# Reshaping a minibinder against pimeloyl-ACP methyl ester carboxylesterase

The binder covers a largely helical surface of pimeloyl-ACP methyl ester carboxylesterase from Bacillota, where a hydrophobic stretch is bordered by lysines. The binder itself has 71 residues, arranged as two helices joined by a loop. Every structure and every verdict on binding here comes from computation, not measurement.

Target sequence: MPYIFIHGLGQNSSSWDKMLSLMTQPIPTVCPDLFGLLNNKEVTYENLYDAFAEYCNNISGPLNLCGLSLGGVLALNYAIDYPTKVQSLVLISAQYKMPKKLLKFQNIIFRLMPEVAFKSMGIKKRDCIGLISSMIDLDFTKKLNNISCHTLIICGSKDGANKKAAKKLAHNISKSQLHLIKKTGHEVNIEAPEKLVSILRL

Starting binder: GVEEMKKDLEESMEKVFKEALRMIKKLKRLIKKYGEKGKPTEEYGKELMDFVLKKVMELDEMLQDIEEAMQ

Predicted complex (target, then binder):
């Protein structure tokens, strides 16, 4: 039963490398490159989720999913839609309800920014804005009680907005445990790989 | 009462709005400074993105604090 590590926006499959180098357990792992799964389809959440779900559905047996940020949203969505496929779920720095008005504001700001600013995101400006627009109405609040697998909810203590979401996730997912990592920001897999390996028992 | 809670909400939202305006003004200054140095670089581009994402996350936390206070 493999671990699937799903990176966030501005990361890639190699963003897990440091954490993977610290593993002592001989557990099979895969780290898909999310935007590579699209095969040049339009960058929207629907297309990304459909591609991610197809990728997971083609791996046999129950899965262990570990997603960060955007990857956490995808993993959460998949665990809701395919509960018998997910043995364990790890959500890192993840939202379950998009702050709609704030994301609209963010996209207004993004339109004012130069293209070079989006190099760090790993996708073009137009695609980043389109992805955010396609996510604005995402709200899994009423579906959280449908998650029946063991769930680890992880967030850095310095990630204020996502820390609040993490506490609400832990309150609404019955088989869950919350881990707040001291002195750690949004990219937990980069900032605290040792603590992450320890929490995951890898 | 209800009227006092409504005024507290309006004051809190006005604070969020003012912070968003301050963010926009600083963003404009960063973009102007960035253009005045000639060629845009990936380093300056990353600085702009990091600033925007950090400030958006701070606004998100403020909005969540308001929502919790209304509970």
């Amino acid at each position: 039963m493999p671990y699937i590590f799903i990176h966030g926006l501005g990361q890639n499959s190699s963003s897990w490398d440091k954490m993977l180098s610290l593993m002592t357990q001989p557990i099979p792992t895969v780290c898909p490159d999310l935007f590579g799964l699209l095969n040049n389809k339009e960058v929207t959440y629907e297309n990304l989720y459909d591609a991610f779900a197809e990728y997971c559905n083609n791996i046999s047996g129950p899965l262990n999913l570990c997603g960060l940020s955007l990857g956490g949203v995808l993993a959460l969505n998949y665990a809701i839609d395919y509960p018998t496929k997910v043995q364990s779920l790890v959500l890192i720095s993840a939202q379950y309800k998009m702050p709609k008005k704030l994301l609209k504001f963010q996209n207004i700001i993004f339109r004012l920014m130069p293209e070079v600013a989006f190099k760090s995101m790993g996708i073009k400006k137009r695609d980043c804005i389109g992805l955010i627009s396609s996510m604005i109405d995402l709200d899994f609040t009423k579906k959280l009680n449908n998650i029946s697998c063991h769930t680890l909810i992880i967030c850095g203590s310095k990630d204020g907005a996502n820390k609040k979401a993490a506490k609400k996730l832990a309150h609404n997912i019955s088989k869950s445990q919350l881990h707040l990592i001291k002195k750690t920001g949004h990219e937990v897999n980069i900032e605290a790989p040792e603590k992450l390996v320890s929490i995951l028992r890898l | 009462g209800v009227e006092e809670m409504k005024k507290d909400l309006e004051e809190s939202m006005e604070k969020v709005f003012k912070e968003a305006l301050r963010m926009i003004k600083k963003l404009k200054r960063l973009i102007k400074k960035y253009g005045e140095k000639g060629k845009p670089t990936e380093e300056y581009g990353k600085e702009l993105m990091d600033f925007v994402l950090k400030k958006v996350m701070e606004l998100d936390e403020m909005l969540q604090d308001i929502e919790e206070a209304m509970q």

Both binder helices rest on the target's F105 and I109, and the second reaches across to its K119 and K164. Below, residues numbered up to 71 belong to the binder and higher numbers to the target. Each variant is built from the template, meaning the best design so far.

## E11K, Y34F, L53Q and E61D

Binder E11 makes no steady contact, Y34 rests on target V116, L53 on F110 and M121, and E61 on G160 and A161. Set against the template, this variant has inferior predicted binding.

K11 stays clear, F34 adds P114, and Q53 only grazes M121. D61 leaves A161 and forms a salt bridge with K164, while E68 loses its own bridge to that lysine. No single swap can be blamed, and all are dropped.

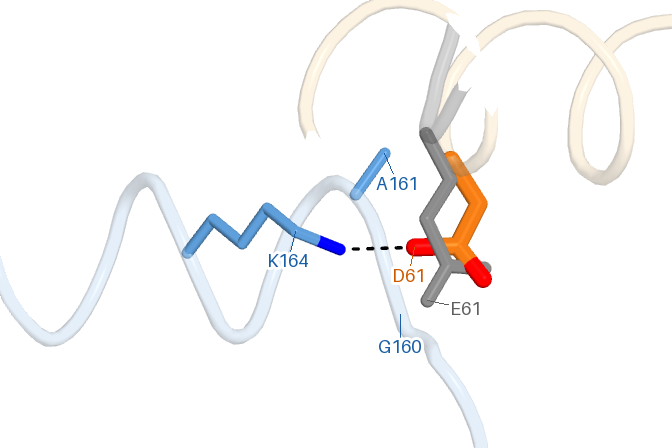
E61D beside target G160, A161 and K164, with the old side chain gray, the new one orange and target residues blue. Only one of the repeated predictions is pictured each time, with dashes for its possible hydrogen bonds; the discussion ignores those that don't recur across predictions.

## I24T

I24, in the first helix, lies against target F105. When I24T is applied, contact with the target should weaken.

The smaller, more polar threonine scarcely reaches the ring, which may explain the cost in this setting. The template keeps I24.

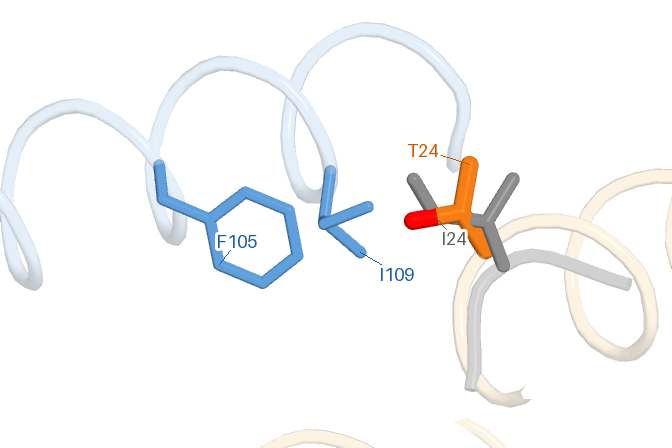
I24T with target F105 and I109.

## P40I

P40, in the binder's loop, just brushes target V116. The predicted effect of P40I is a probable impairment.

Yet I40 meets both P114 and V116, and L27 gains L112, although E61 loses A161. These contacts do not explain the decline, and the swap is set aside.

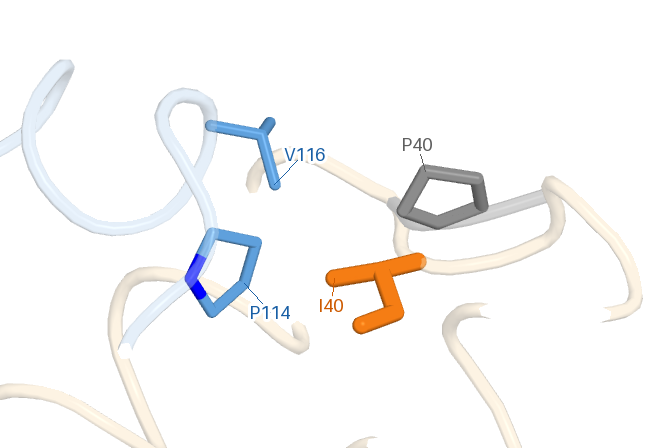
P40I with target P114 and V116.

## E14K

E14, in the first helix, has no steady target partner. Put simply, E14K is expected to leave the binder sticking about as before.

K14 has no partner either, so the reversed charge probably goes unfelt. The template stays.

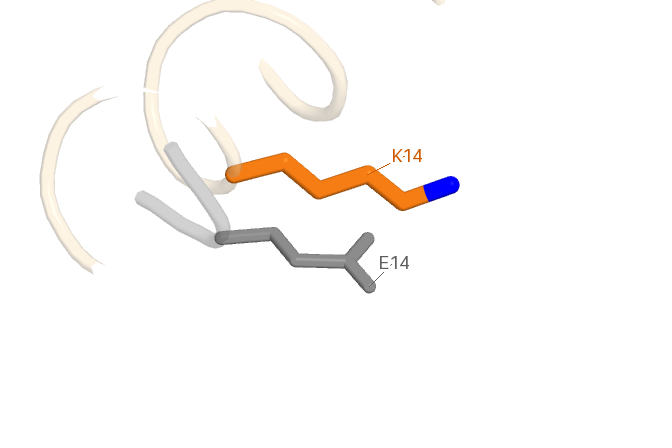
E14K, with no target residue near enough to draw.

## M23Q

M23, in the first helix, spans target F105 and I109. The M23Q variant shows far poorer predicted binding.

Q23 holds neither residue, and farther away the bridge from E68 to K164 disappears. Glutamine is nearly as long as methionine, but its polar amide likely suits this oily patch badly. M23 stays.

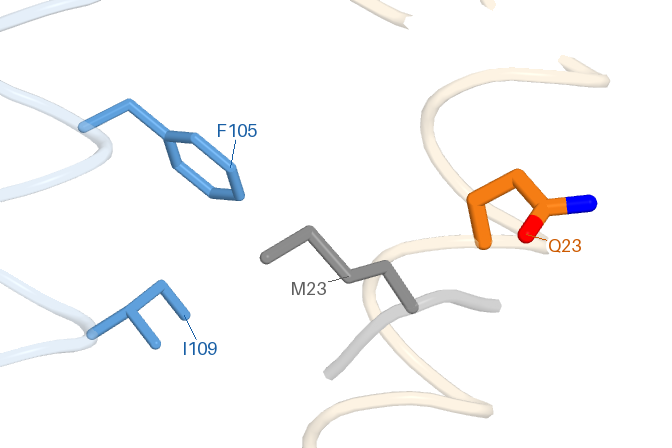
M23Q with target F105 and I109.

## Y34F, K39E, V56I and D60Q

Y34 touches target V116, while loop residue K39 has no steady contact. In the second helix, V56 meets L102 and Q106, and D60 meets P99, L102 and A161. Compared with the template, predicted binding is about the same.

F34 adds P114, I56 adds F105, Q60 loses P99, and E39 stays clear. The effects may be small or may cancel, and none of the swaps is kept.

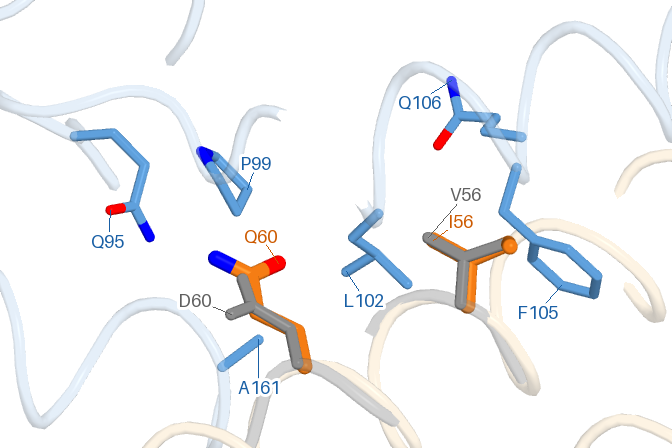
D60Q and V56I with target Q95, P99, L102, F105, Q106 and A161.

## E58K

E58 belongs to the second helix but makes no steady target contact. With E58K, the modelled hold on the target should persist essentially unchanged.

The lysine also stays out of the interface, presumably facing solvent, where either charge is comfortable. The template is retained.

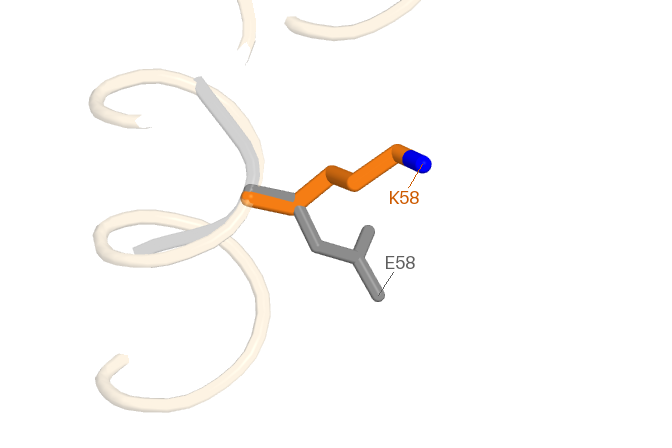
E58K, with no target residue within drawing range.

## L53M

L53, midway along the second helix, contacts target F110 and M121. The prediction for L53M is a probable wash.

M53 keeps F110 but gives up M121, and D60 slips off P99. The contact between position 53 and M121 therefore seems dispensable. The swap is not adopted.

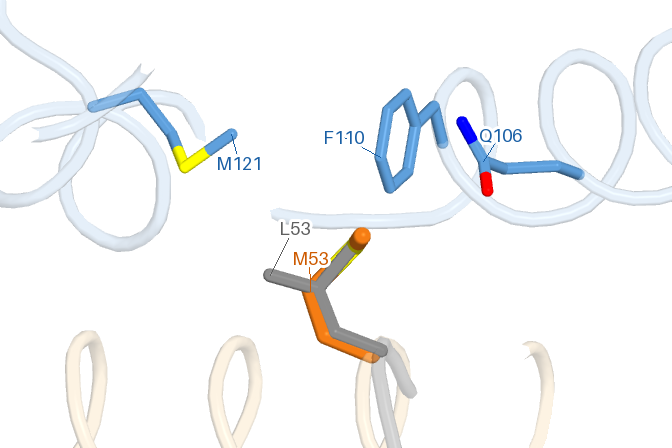
L53M with target Q106, F110 and M121.

## I24T, P40I, L53N and D60L

I24 rests on target F105, P40 grazes V116, L53 meets F110 and M121, and D60 lies against P99, L102 and A161. Together, these swaps are predicted to make the binder stick more tightly, and the variant becomes the template.

T24 now meets I109, I40 covers P114 and V116, and N53 only skims Q106, F110 and M121. Elsewhere, I31 gains P114 and E42 gains V116. L60 keeps the aspartate's partners, all nonpolar, so replacing a charge with a hydrocarbon side chain plausibly helps. However, no variant isolates D60L. Since I24T and P40I each fare worse alone, the credit belongs to the combination.

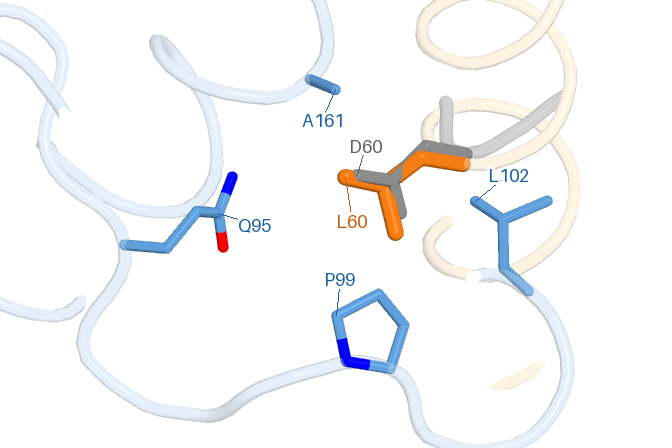
D60L with target Q95, P99, L102 and A161.

## M23L

In the new template, M23 still spans target F105 and I109. The M23L variant shows much poorer computed binding.

L23 keeps F105 but loses I109, which L27 picks up, and E61 loses a contact with K164. Hydrophobicity alone appears insufficient: methionine's long, unbranched chain may fit where a branched one cannot. M23 is kept.

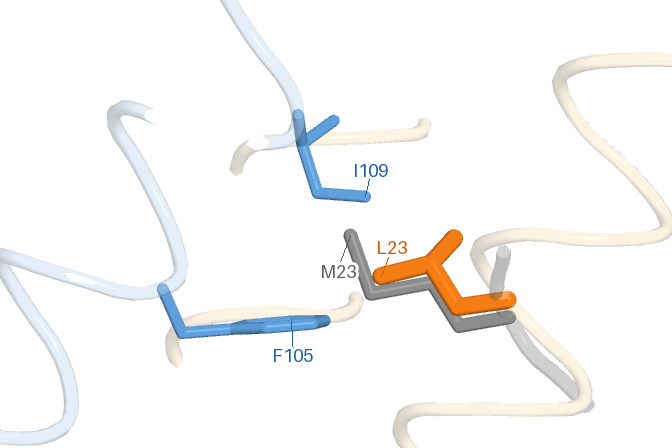
M23L with target F105 and I109.

## V56I

V56 sits against target L102 and Q106. Measured against the template by prediction alone, the V56I variant binds less well.

I56 adds F105 and L27 gains I109, so lost contacts are not the explanation. The extra methyl group may crowd this site, though the earlier combination tolerates it. Valine stays.

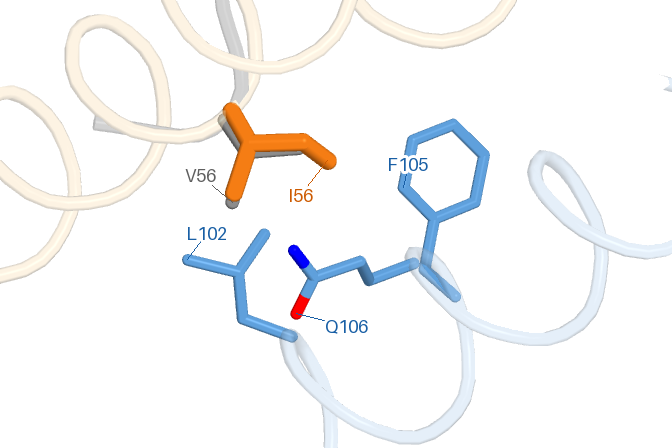
V56I with target L102, F105 and Q106.

## A20R, E42R, L48I and E68L

A20 touches target F105 and L48 touches P114. E42 lies against V116 and forms a salt bridge with K119, while E68 bridges to K164. When these swaps are applied, binding is expected to weaken sharply.

The model finds no reliable placement for the binder, so new contacts cannot be read. Removing both acids from their lysine partners and putting a bulky charge beside F105 are plausible causes, but cannot be separated. The template stands.

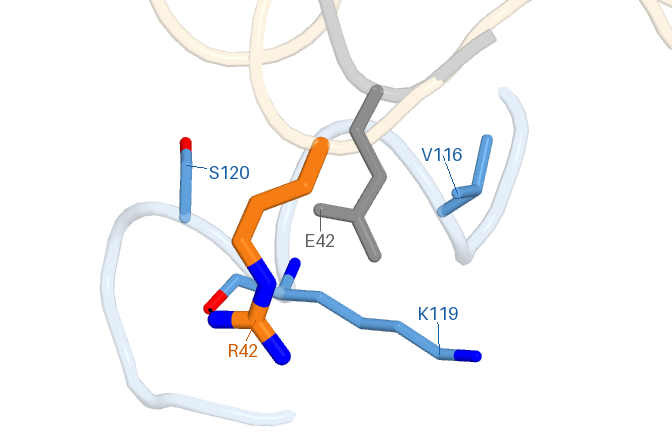
E42R with target V116, K119 and S120.

## V56I, L60H, E61S and M70A

V56 meets target L102 and Q106, L60 meets P99, L102 and A161, and E61 meets G160, A161 and K164. M70 has no steady contact. The forecast for this set is a probable impairment.

I56 adds F105, H60 adds Q95, and A70 stays clear. M49 gains A117 and M57 gains H186, but S61 loses K164 and L59 loses L102. V56I is unfavorable alone on this template, so the part played by the others is uncertain. All are discarded.

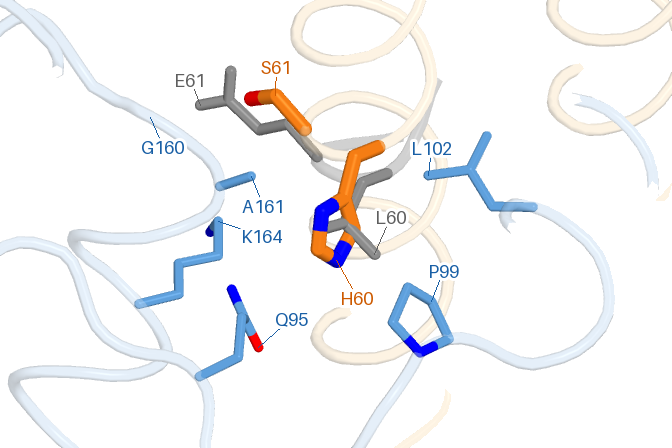
L60H and E61S with target Q95, P99, L102, G160, A161 and K164.

## D8K

D8, early in the first helix, makes no steady target contact. Put simply, D8K is predicted to make this binder stick more tightly, and it joins the template.

K8 makes no steady contact either, so the interface offers no explanation. An effect on the binder's own helices is conceivable. Added positive charge is no general recipe, given that E14K and E58K change little.

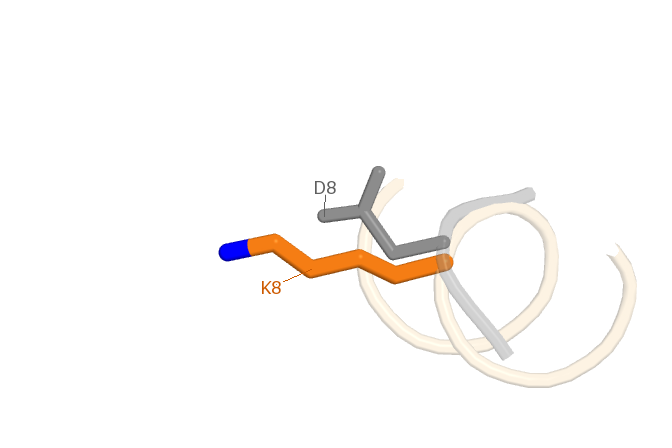
D8K, with no target residue close enough to show.

## A20K, M23F, I40N and V52L

A20 touches target F105, M23 spans F105 and I109, I40 covers P114 and V116, and V52 meets I109, F110 and M113. This variant shows far poorer predicted binding.

K20, F23 and L52 keep the old partners, but N40 loses P114. L27 gains I109 and M49 gains A117, while T24 loses I109 and E68 its salt bridge. Several larger side chains may crowd the hydrophobic center, consistent with a close fit around M23, though no swap is isolated. None is kept.

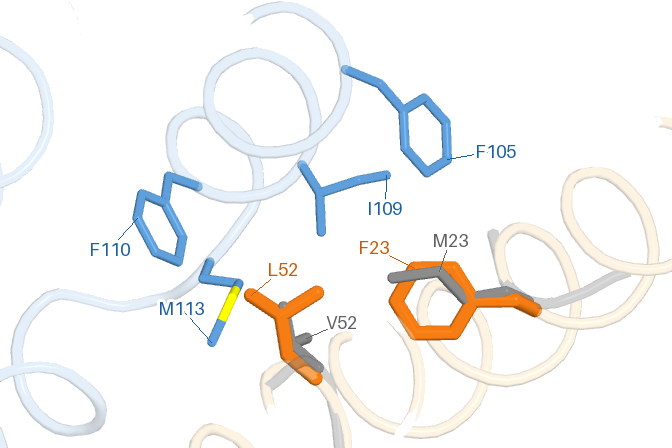
V52L and M23F with target F105, I109, F110 and M113.

## K15E, G35E, E36A and V56I

K15 and G35 in the first helix and E36 in the loop have no steady contacts, whereas V56 meets target L102 and Q106. Set against the template, predicted binding is greatly inferior.

No trustworthy arrangement of the complex emerges. V56I may contribute, and replacing a flexible glycine at the end of a helix could disturb the turn, but both are conjecture. The template is unchanged.

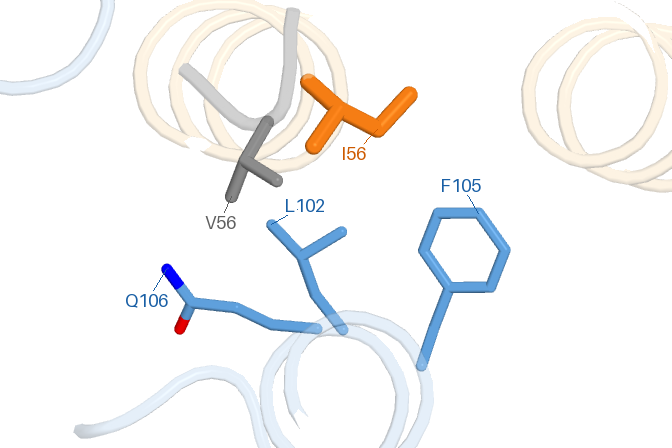
V56I with target L102, F105 and Q106, the variant laid onto the earlier design's pose.

## A20L, T24M, I40M and E61L

A20 touches target F105, T24 touches I109, I40 covers P114 and V116, and E61 meets G160, A161 and K164. With these swaps, the modelled grip should weaken greatly.

Every position keeps its partners, M24 adds F105 and L27 gains I109, while L59 loses F105. The contacts hardly account for so large a fall. Extra bulk may crowd F105, and L61 offers no charge to complement K164. The swaps are dropped.

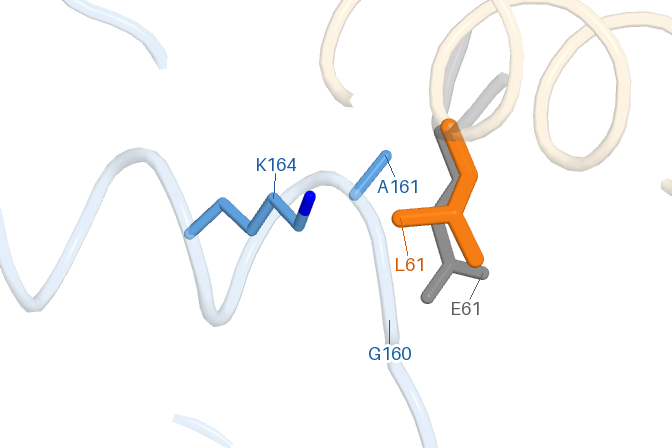
E61L with target G160, A161 and K164.

## What the predictions favor on this target

The best design carries D8K, I24T, P40I, L53N and D60L. Its predicted binding surpasses that of the starting binder, and its interface is modelled with confidence.

Final binder: GVEEMKKKLEESMEKVFKEALRMTKKLKRLIKKYGEKGKITEEYGKELMDFVNKKVMELLEMLQDIEEAMQ

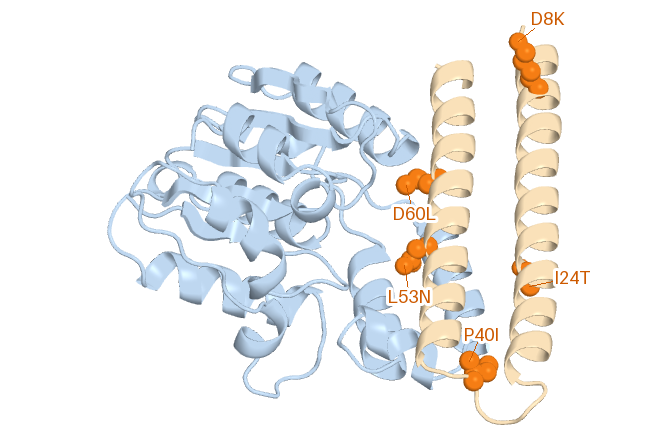
The final complex, with the target pale blue, the binder pale orange and side chains that differ from the start as orange spheres.

The predictions favor a closely fitted hydrophobic center. The clearest preference is for binder M23 across target F105 and I109, with small A20 beside it. M49 and V52 cover the region around F110 and M113, while V56, L59, L60 and L63 surround L102. Toward the loop, nonpolar I31, I40 and L48 meet P114. T24, I40, N53 and L60 are supported as a set, and K8 is favored for reasons the contacts do not reveal.

At the edges, the favored design keeps acids near the target's lysines: E42 at K119, and E61, D65 and E68 at K164. Q64 adds a hydrogen bond to the backbone of A161.

The predictions argue against replacing M23 or enlarging V56 and, less directly, against adding bulk at position 20 or removing the acids at the edges. On this surface, more contacts do not reliably mean better predicted binding.